Student: The target is a DUF4348 domain-containing protein from Flavobacterium.

Target sequence: MKKYFLMFFVLIASLSSASYAQNTKTTVEDFNIFFDKFNSDSKFQVSRVIFPLKYQVNNEDFELTDYTMSKDKYKVLTLNRKSDEKYLKRTLSIKKHKATLQQRGLDNGIYVDYIFELKDNKWFLKTWIDQST

Starting nanobody: QVQLQESGGGLVQAGGSLRLSCAASGTIFGKLPIGWYRQAPGKEREFVATIKFNGSEYYADSVKGRFTISRDNAKNTVYLQMNSLKPEDTAVYYCAVITFFFNLKVYWGQGTQVTVSS

The predicted pose of the binder on its target:
């Protein structure tokens, strides 16, 4: 993916490198780089979740029920573990402003969509929809 | 906090039948599928069958038509009826529950040995 470095002045530095220390809103964050850090750094992950976190889960009658989670009750996700692939297939669809990670059970009822949103050139976890049976 | 206990393994001649049981106890998040996996000596653990709470059944190709999975939701027990057993069915059979609350987690039983003599 081609990255654009946009010039943005900061307090510190020589002319040639000052802008790169402060270039935060003019370069679209690469989703794969974001996703790797999201899954490896829990503080970074929490900073990239939209709180209050809204999500949906099937109830006992398989009807989607809405839930909301505050930051202090959030539990860290790991959505790239290779050992999970014995039980599920992951499919990642990256669009301009939205990315969807689908997790589908191979021979089980796992059925979850994690939805990410691009906001101000940065990726955030917006919601997930758990329709697992 | 899910605990699984398998029973019903043993020694049987080729062509024979066995019925395995998996009793589940403890805290279960939602109405979870319960399945069977097996591991032969020197091989990786492989999927055998799973049954969802709604009764939907899924089988590995190697056991379709010979094995039948069922569940008794009142007893929290899952059964694997194994018919027309072959020597290649010899393995330790494990009951498993797969949960997906936040992250995927697999709860395993202790296993029960099935030995099919030729």
């Amino acid at each position: 993916m081609k990255k654009y470095f946009l010039m943005f002045f900061v307090l510190i530095a020589s002319l040639s490198s000052a802008s790169y220390a402060q270039n935060t809103k003019t370069t679209v964050e690469d989703f794969n780089i974001f996703f790797d850090k999201f899954n490896s750094d829990s503080k970074f992950q929490v900073s990239r979740v939209i709180f209050p976190l809204k999500y949906q889960v099937n109830n006992e009658d398989f009807e989607l029920t809405d839930y909301t989670m505050s930051k202090d009750k959030y539990k860290v996700l790991t959505l790239n573990r290779k050992s999970d692939e014995k039980y599920l297939k992951r499919t990642l669809s990256i669009k301009k402003h939205k990315a969807t990670l689908q997790q589908r059970g191979l021979d089980n009822g796992i059925y979850v969509d994690y939805i990410f949103e691009l906001k101000d050139n940065k990726w955030f976890l917006k919601t997930w929809i758990d329709q697992s049976t | 906090q899910v605990q699984l206990q398998e029973s019903g393994g043993g020694l049987v001649q080729a062509g024979g039948s066995l019925r395995l049981s998996c009793a589940a106890s403890g805290t279960i998040f939602g109405k979870l599928p319960i399945g069977w996996y097996r591991q032969a000596p020197g091989k990786e653990r492989e999927f055998v069958a799973t049954i969802k709470f709604n009764g939907s059944e899924y089988y590995a190709d190697s056991v379709k038509g010979r094995f039948t999975i069922s569940r008794d939701n009142a007893k929290n027990t899952v059964y694997l009826q194994m018919n027309s057993l072959k020597p290649e069915d010899t393995a330790v059979y494990y009951c498993a529950v797969i949960t997906f609350f936040f992250n995927l987690k697999v709860y395993w039983g202790q296993g029960t040995q099935v030995t099919v003599s030729s």

Tutor: All the structures and outcomes we discuss are computed predictions, and none is measured.

Student: Numbering sequentially along each chain, the first substitution is Ile98Phe in the binder's CDR3, where isoleucine rests against target Tyr87. What happens?

Tutor: It is predicted to be tolerated, without gain, so the starting design remains the current lead. Phenylalanine also meets Tyr87, suggesting that either hydrophobic side chain serves.

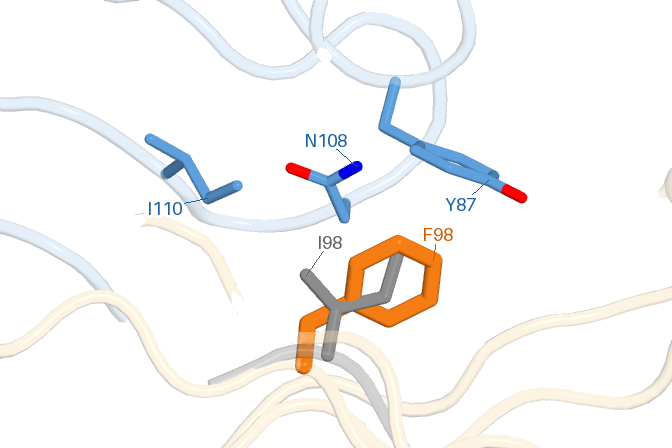
Ile98Phe near Tyr87, Asn108 and Ile110, with the old side chain gray, the new one orange and target residues blue. These views use one predicted model apiece and draw its polar contacts as dashes; the discussion ignores those that don't recur across predictions.

Student: In CDR2, Lys52 touches target Asn108 and hydrogen-bonds to Thr133. What about Lys52Arg?

Tutor: Computed binding goes up, and this mutant becomes the current lead. Arginine keeps those contacts, lies against target Gly109 and Thr133, and hydrogen-bonds to the backbones of Asn108 and Thr133. Its broad guanidinium group probably bridges these loops better than lysine's amine.

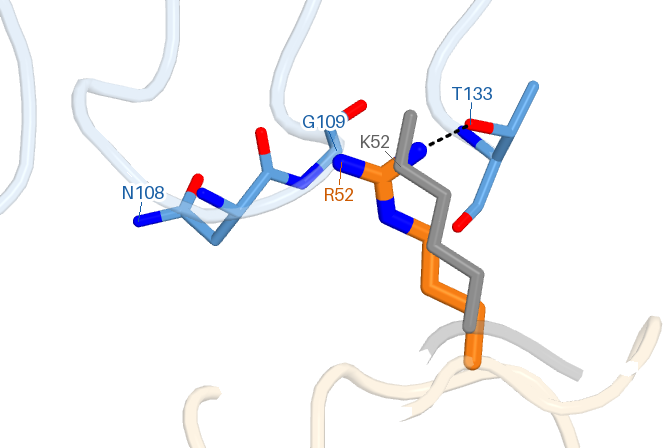
Lys52Arg with target Asn108, Gly109 and Thr133.

Student: Its neighbor Phe53 has no consistent contact with the target. How does Phe53Arg fare?

Tutor: It is a better predicted binder and is carried forward. Arg53 meets target Phe62 and Thr133 and forms hydrogen bonds with the backbones of Ser132 and Thr133, the latter through its own backbone. A polar residue may suit the target's chain end better than an unengaged aromatic ring.

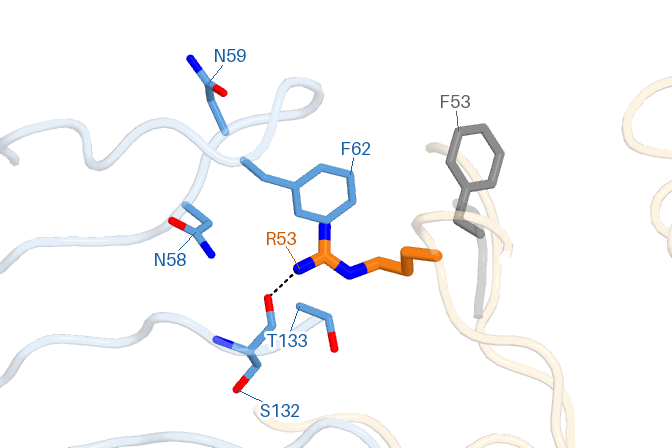
Phe53Arg with target Phe62, Ser132 and Thr133.

Student: And Asn54Asp, where asparagine leans on target Phe62?

Tutor: Computed binding holds steady, and the current lead stands. Aspartate, similar in shape, keeps that contact, and its charge apparently adds nothing.

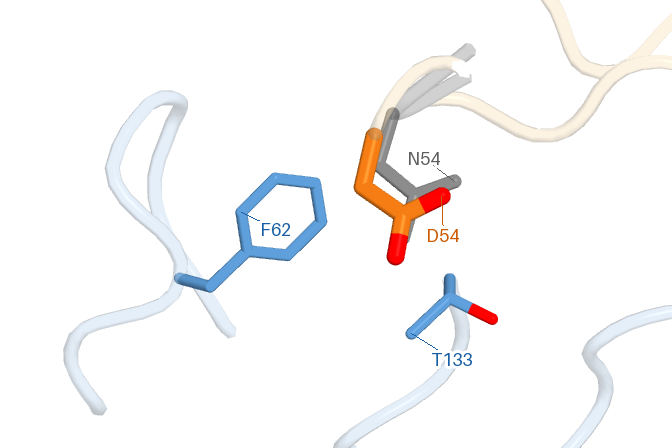
Asn54Asp with target Phe62 and Thr133.

Student: Gly30 in CDR1 only grazes target Glu60. What does Gly30Thr do?

Tutor: It is predicted to be neutral and is not kept. Threonine finds no lasting partner, so this position seems peripheral.

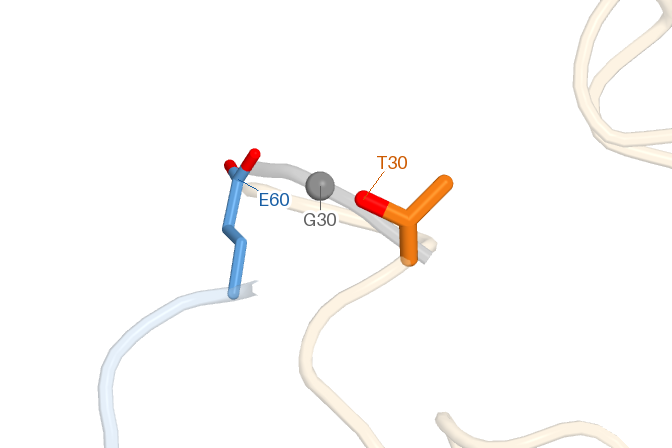
Gly30Thr with target Glu60.

Student: What about Gly30Asp, putting an acid near that same glutamate?

Tutor: Predicted binding is about the same, so glycine stays. Aspartate does not settle against the target, which may spare it repulsion from Glu60.

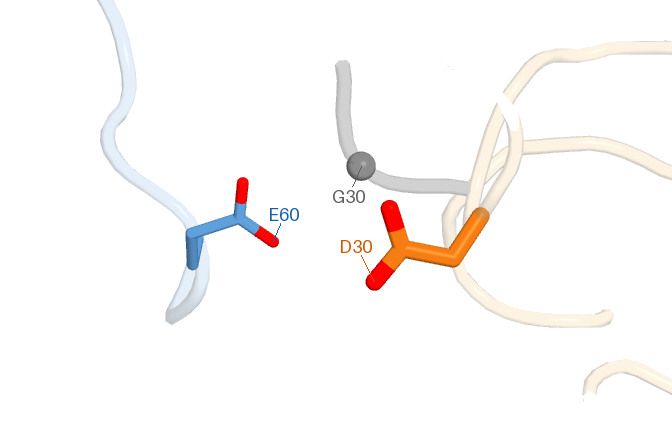
Gly30Asp with target Glu60.

Student: Arg53Ser shortens the residue contacting target Phe62, Ser132 and Thr133. What follows?

Tutor: The substitution is predicted to be tolerated, though the current lead retains arginine. Serine merely brushes Phe62 and Thr133, without the hydrogen bonds. The earlier gain may therefore owe more to replacing phenylalanine with something polar than to arginine's particular contacts.

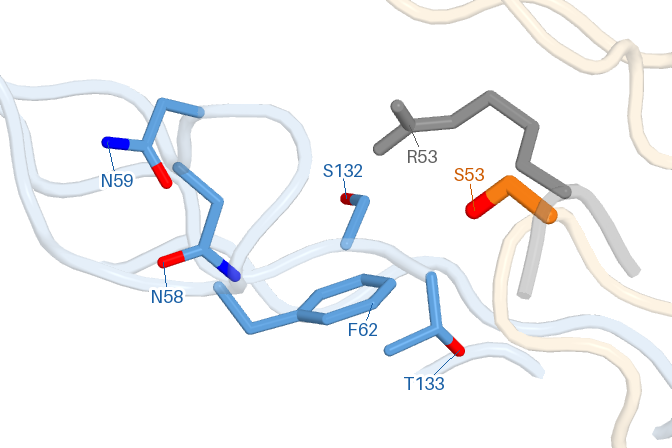
Arg53Ser with target Phe62, Ser132 and Thr133.

Student: In CDR3, Leu104 nestles against target Tyr87 and Leu88, and its backbone hydrogen-bonds to Arg81. How does Leu104Phe do?

Tutor: Computed binding goes down sharply, so leucine stays. The ring touches target Asp84, Tyr87, Leu88 and Ile110, but the Arg81 bond disappears and binder Ile98 loses Tyr87. The extra bulk probably displaces the loop.

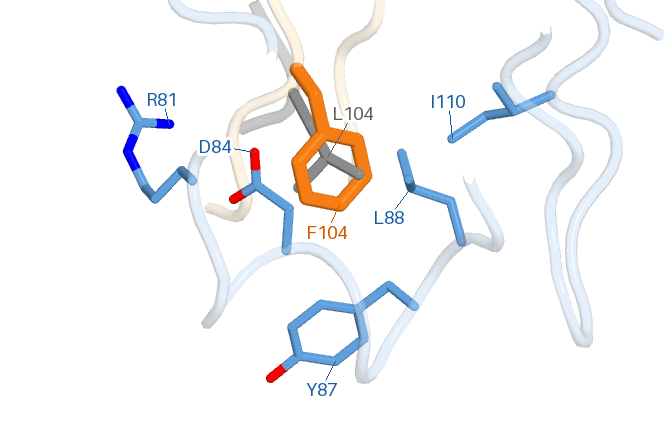
Leu104Phe with target Arg81, Asp84, Tyr87, Leu88 and Ile110.

Student: Back at the arginine beside target Phe62, Ser132 and Thr133, what does Arg53Pro give?

Tutor: A poorer predicted binder, which is set aside. Proline keeps only the Phe62 contact. Since serine also loses the hydrogen bonds without penalty, proline's restriction of the backbone is the likelier cause.

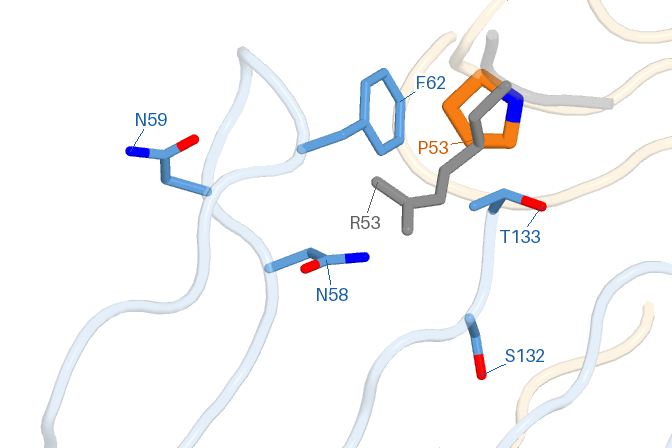
Arg53Pro with target Phe62, Ser132 and Thr133.

Student: And Leu104Trp, replacing the leucine next to target Arg81, Tyr87 and Leu88?

Tutor: That is predicted to be severely damaging, and it is dropped. Tryptophan reaches the same target residues as phenylalanine and even hydrogen-bonds to Asp84. Yet the Arg81 bond is lost again, and binder Ile98 and Phe100 change partners, suggesting that large rings crowd this site.

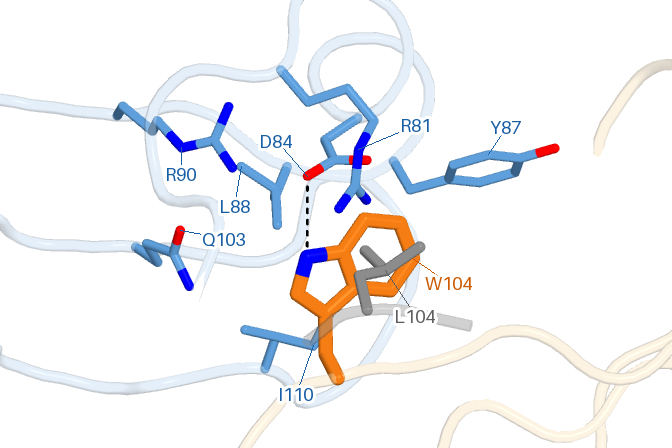
Leu104Trp with target Arg81, Asp84, Tyr87, Leu88 and Ile110.

Student: In the current lead, Ile98 touches target Tyr87 and Asn108. What happens with Ile98Thr?

Tutor: Computed binding goes down, and isoleucine is retained. Threonine gives up both contacts and only skims target Ile110. It is probably too small and polar to cover the tyrosine ring.

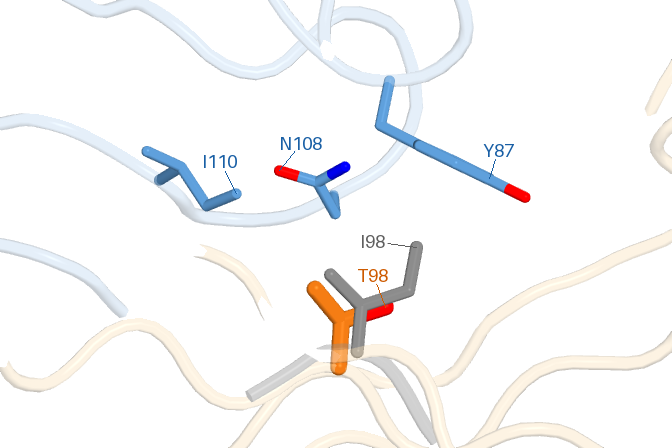
Ile98Thr with target Tyr87, Asn108 and Ile110.

Student: How about Ile98Ala at the same spot?

Tutor: This mutant is also a poorer predicted binder than the current lead. Alanine makes no stable contact. With phenylalanine tolerated, the position appears to need hydrophobic bulk that reaches target Tyr87.

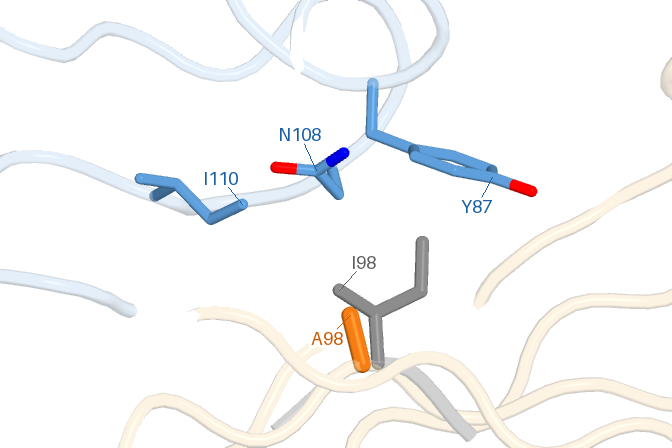
Ile98Ala with target Tyr87, Asn108 and Ile110.

Student: What comes of Gly30Ser, at the glycine just within reach of target Glu60?

Tutor: Computed binding hardly moves, leaving the current lead in place. Like threonine and aspartate, serine seems to have nothing to hold there.

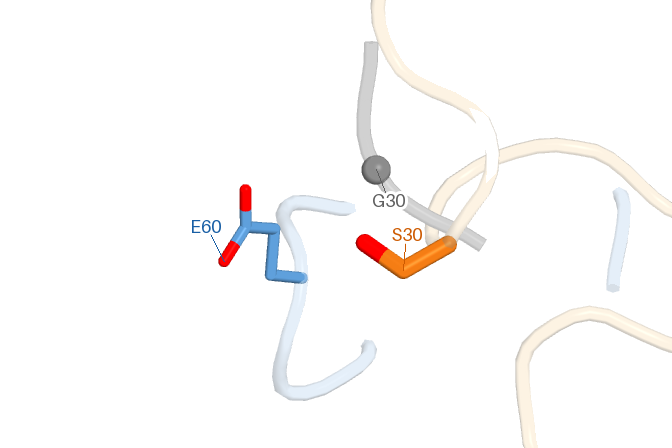
Gly30Ser with target Glu60.

Student: Asn54Gly removes the side chain lying against target Phe62. What is the result?

Tutor: It is predicted to be tolerated but is not adopted. The Phe62 contact fades, while hydrogen bonds appear between binder Arg53 and target Asn58, and between the binder's Phe102 backbone and target Tyr114. These may offset a small loss.

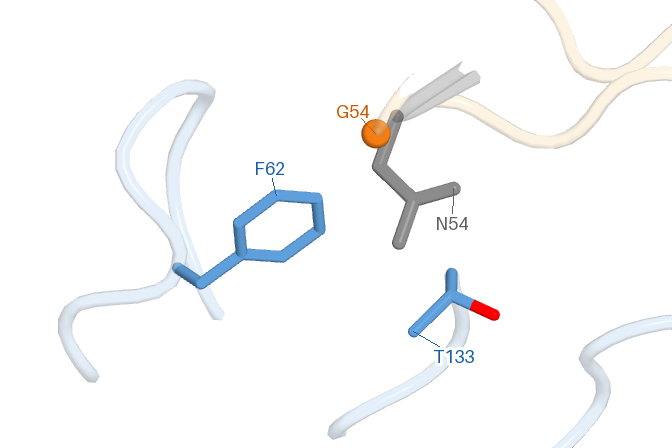
Asn54Gly with target Phe62 and Thr133.

Student: Asn103 in CDR3 hydrogen-bonds to the backbones of target Val76 and Thr78 and touches Leu77. What about Asn103Asp?

Tutor: This is predicted to be advantageous and joins the current lead. Aspartate trades those contacts for a salt bridge with target Arg81. That attraction plausibly outweighs having the target's negative Asp84 nearby.

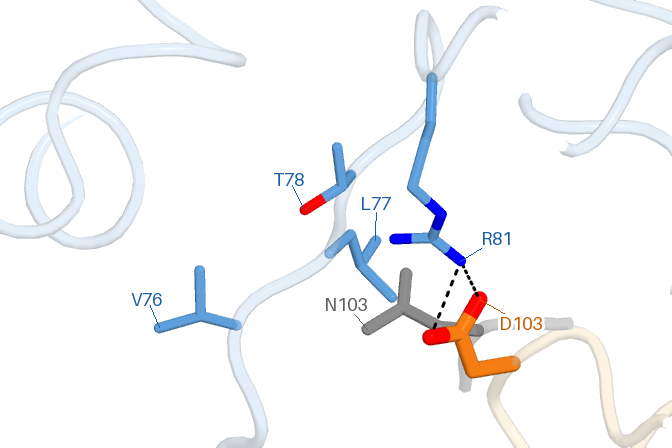
Asn103Asp with target Val76, Leu77, Thr78 and Arg81.

Student: Further along CDR3, Val106 sits against target Tyr87. How does Val106Thr compare?

Tutor: Computed binding goes up, making this the current lead. Threonine still meets Tyr87, while binder Phe100 gains target Leu79, Leu88 and Gln103 and loses Val112. Binder Asp103 loses its salt bridge. The loop may settle differently, but the contacts do not clearly explain the gain.

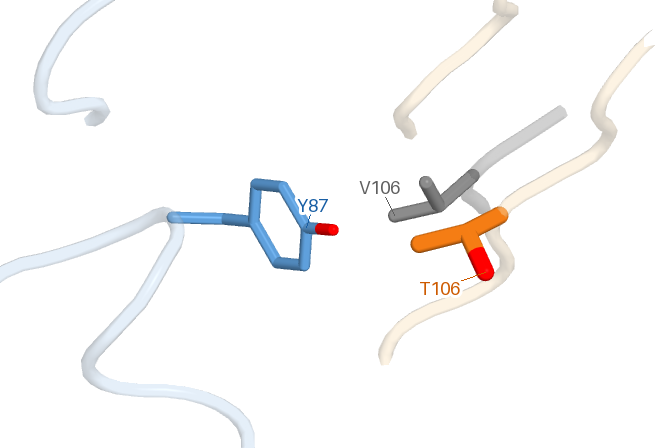
Val106Thr with target Tyr87.

Student: Thr50 in CDR2 makes glancing contact with target Asp107. What does Thr50Asp do?

Tutor: It is predicted to be damaging, so threonine stays. Aspartate only brushes target Asp107 and Asn108. Binder Asp103 regains its salt bridge, but Phe102 loses its hold on target Tyr74, Val76 and Thr78. Repulsion from Asp107 may shift the binder.

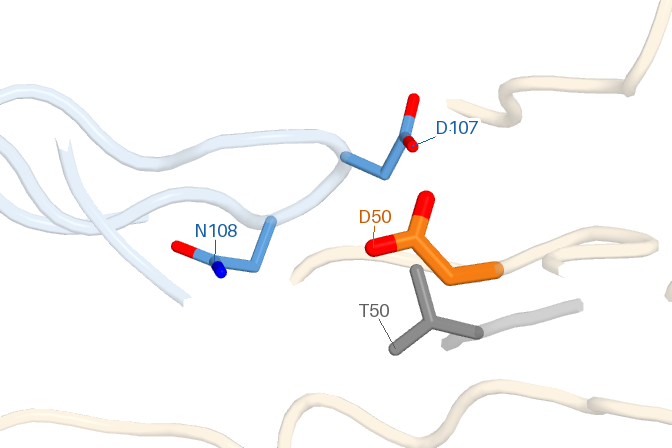
Thr50Asp with target Asp107 and Asn108.

Student: Phe102 in CDR3 lies among target Met69, Tyr74, Lys75, Val76, Leu77 and Trp128, with a backbone-to-backbone hydrogen bond to Thr78. And Phe102Ser?

Tutor: The mutant is a far poorer predicted binder and is discarded. Of those partners serine keeps only Trp128, though its backbone now bonds to target Tyr114. A small polar group presumably cannot fill this largely hydrophobic pocket.

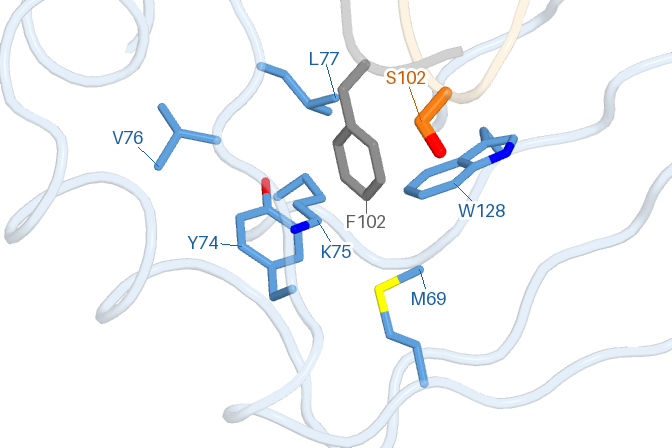
Phe102Ser with target Met69, Tyr74, Lys75, Val76, Leu77 and Trp128.

Student: Which design is best overall?

Tutor: The one combining Lys52Arg, Phe53Arg, Asn103Asp and Val106Thr. It is a far better predicted binder than the start, with a confidently modelled interface.

Final sequence: QVQLQESGGGLVQAGGSLRLSCAASGTIFGKLPIGWYRQAPGKEREFVATIRRNGSEYYADSVKGRFTISRDNAKNTVYLQMNSLKPEDTAVYYCAVITFFFDLKTYWGQGTQVTVSS

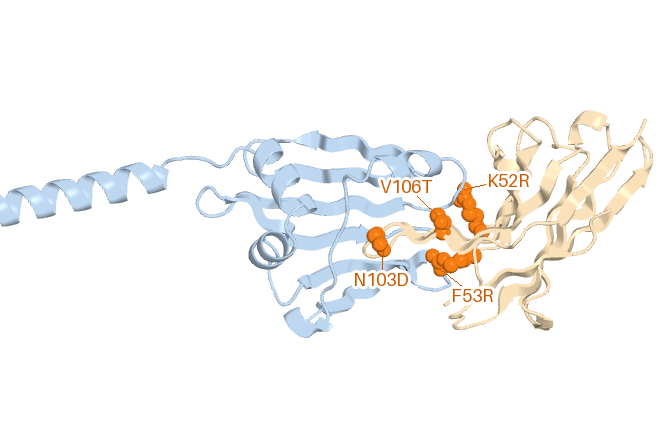
The whole final complex, with the target pale blue, the binder pale orange and side chains that differ from the start as orange spheres.

Student: So what does this target want from a binder?

Tutor: The predictions favor a hydrophobic CDR3 with well-matched sizes: an aromatic ring at 102 for the pocket around target Met69 and Trp128, and a sizeable nonpolar residue at 98 and leucine at 104 against target Tyr87. Binder Phe100, Phe47 and Trp108 also make contact, though no mutant tests them.

Around that core, they favor polar residues: arginine at 52 to bond with target Asn108 and Thr133, arginine or serine at 53, aspartate at 103 and threonine at 106. The substitutions tried at 30 and 54 matter little. The predictions argue against large rings at 104, small side chains at 98 or 102, proline at 53, and aspartate at 50 beside target Asp107.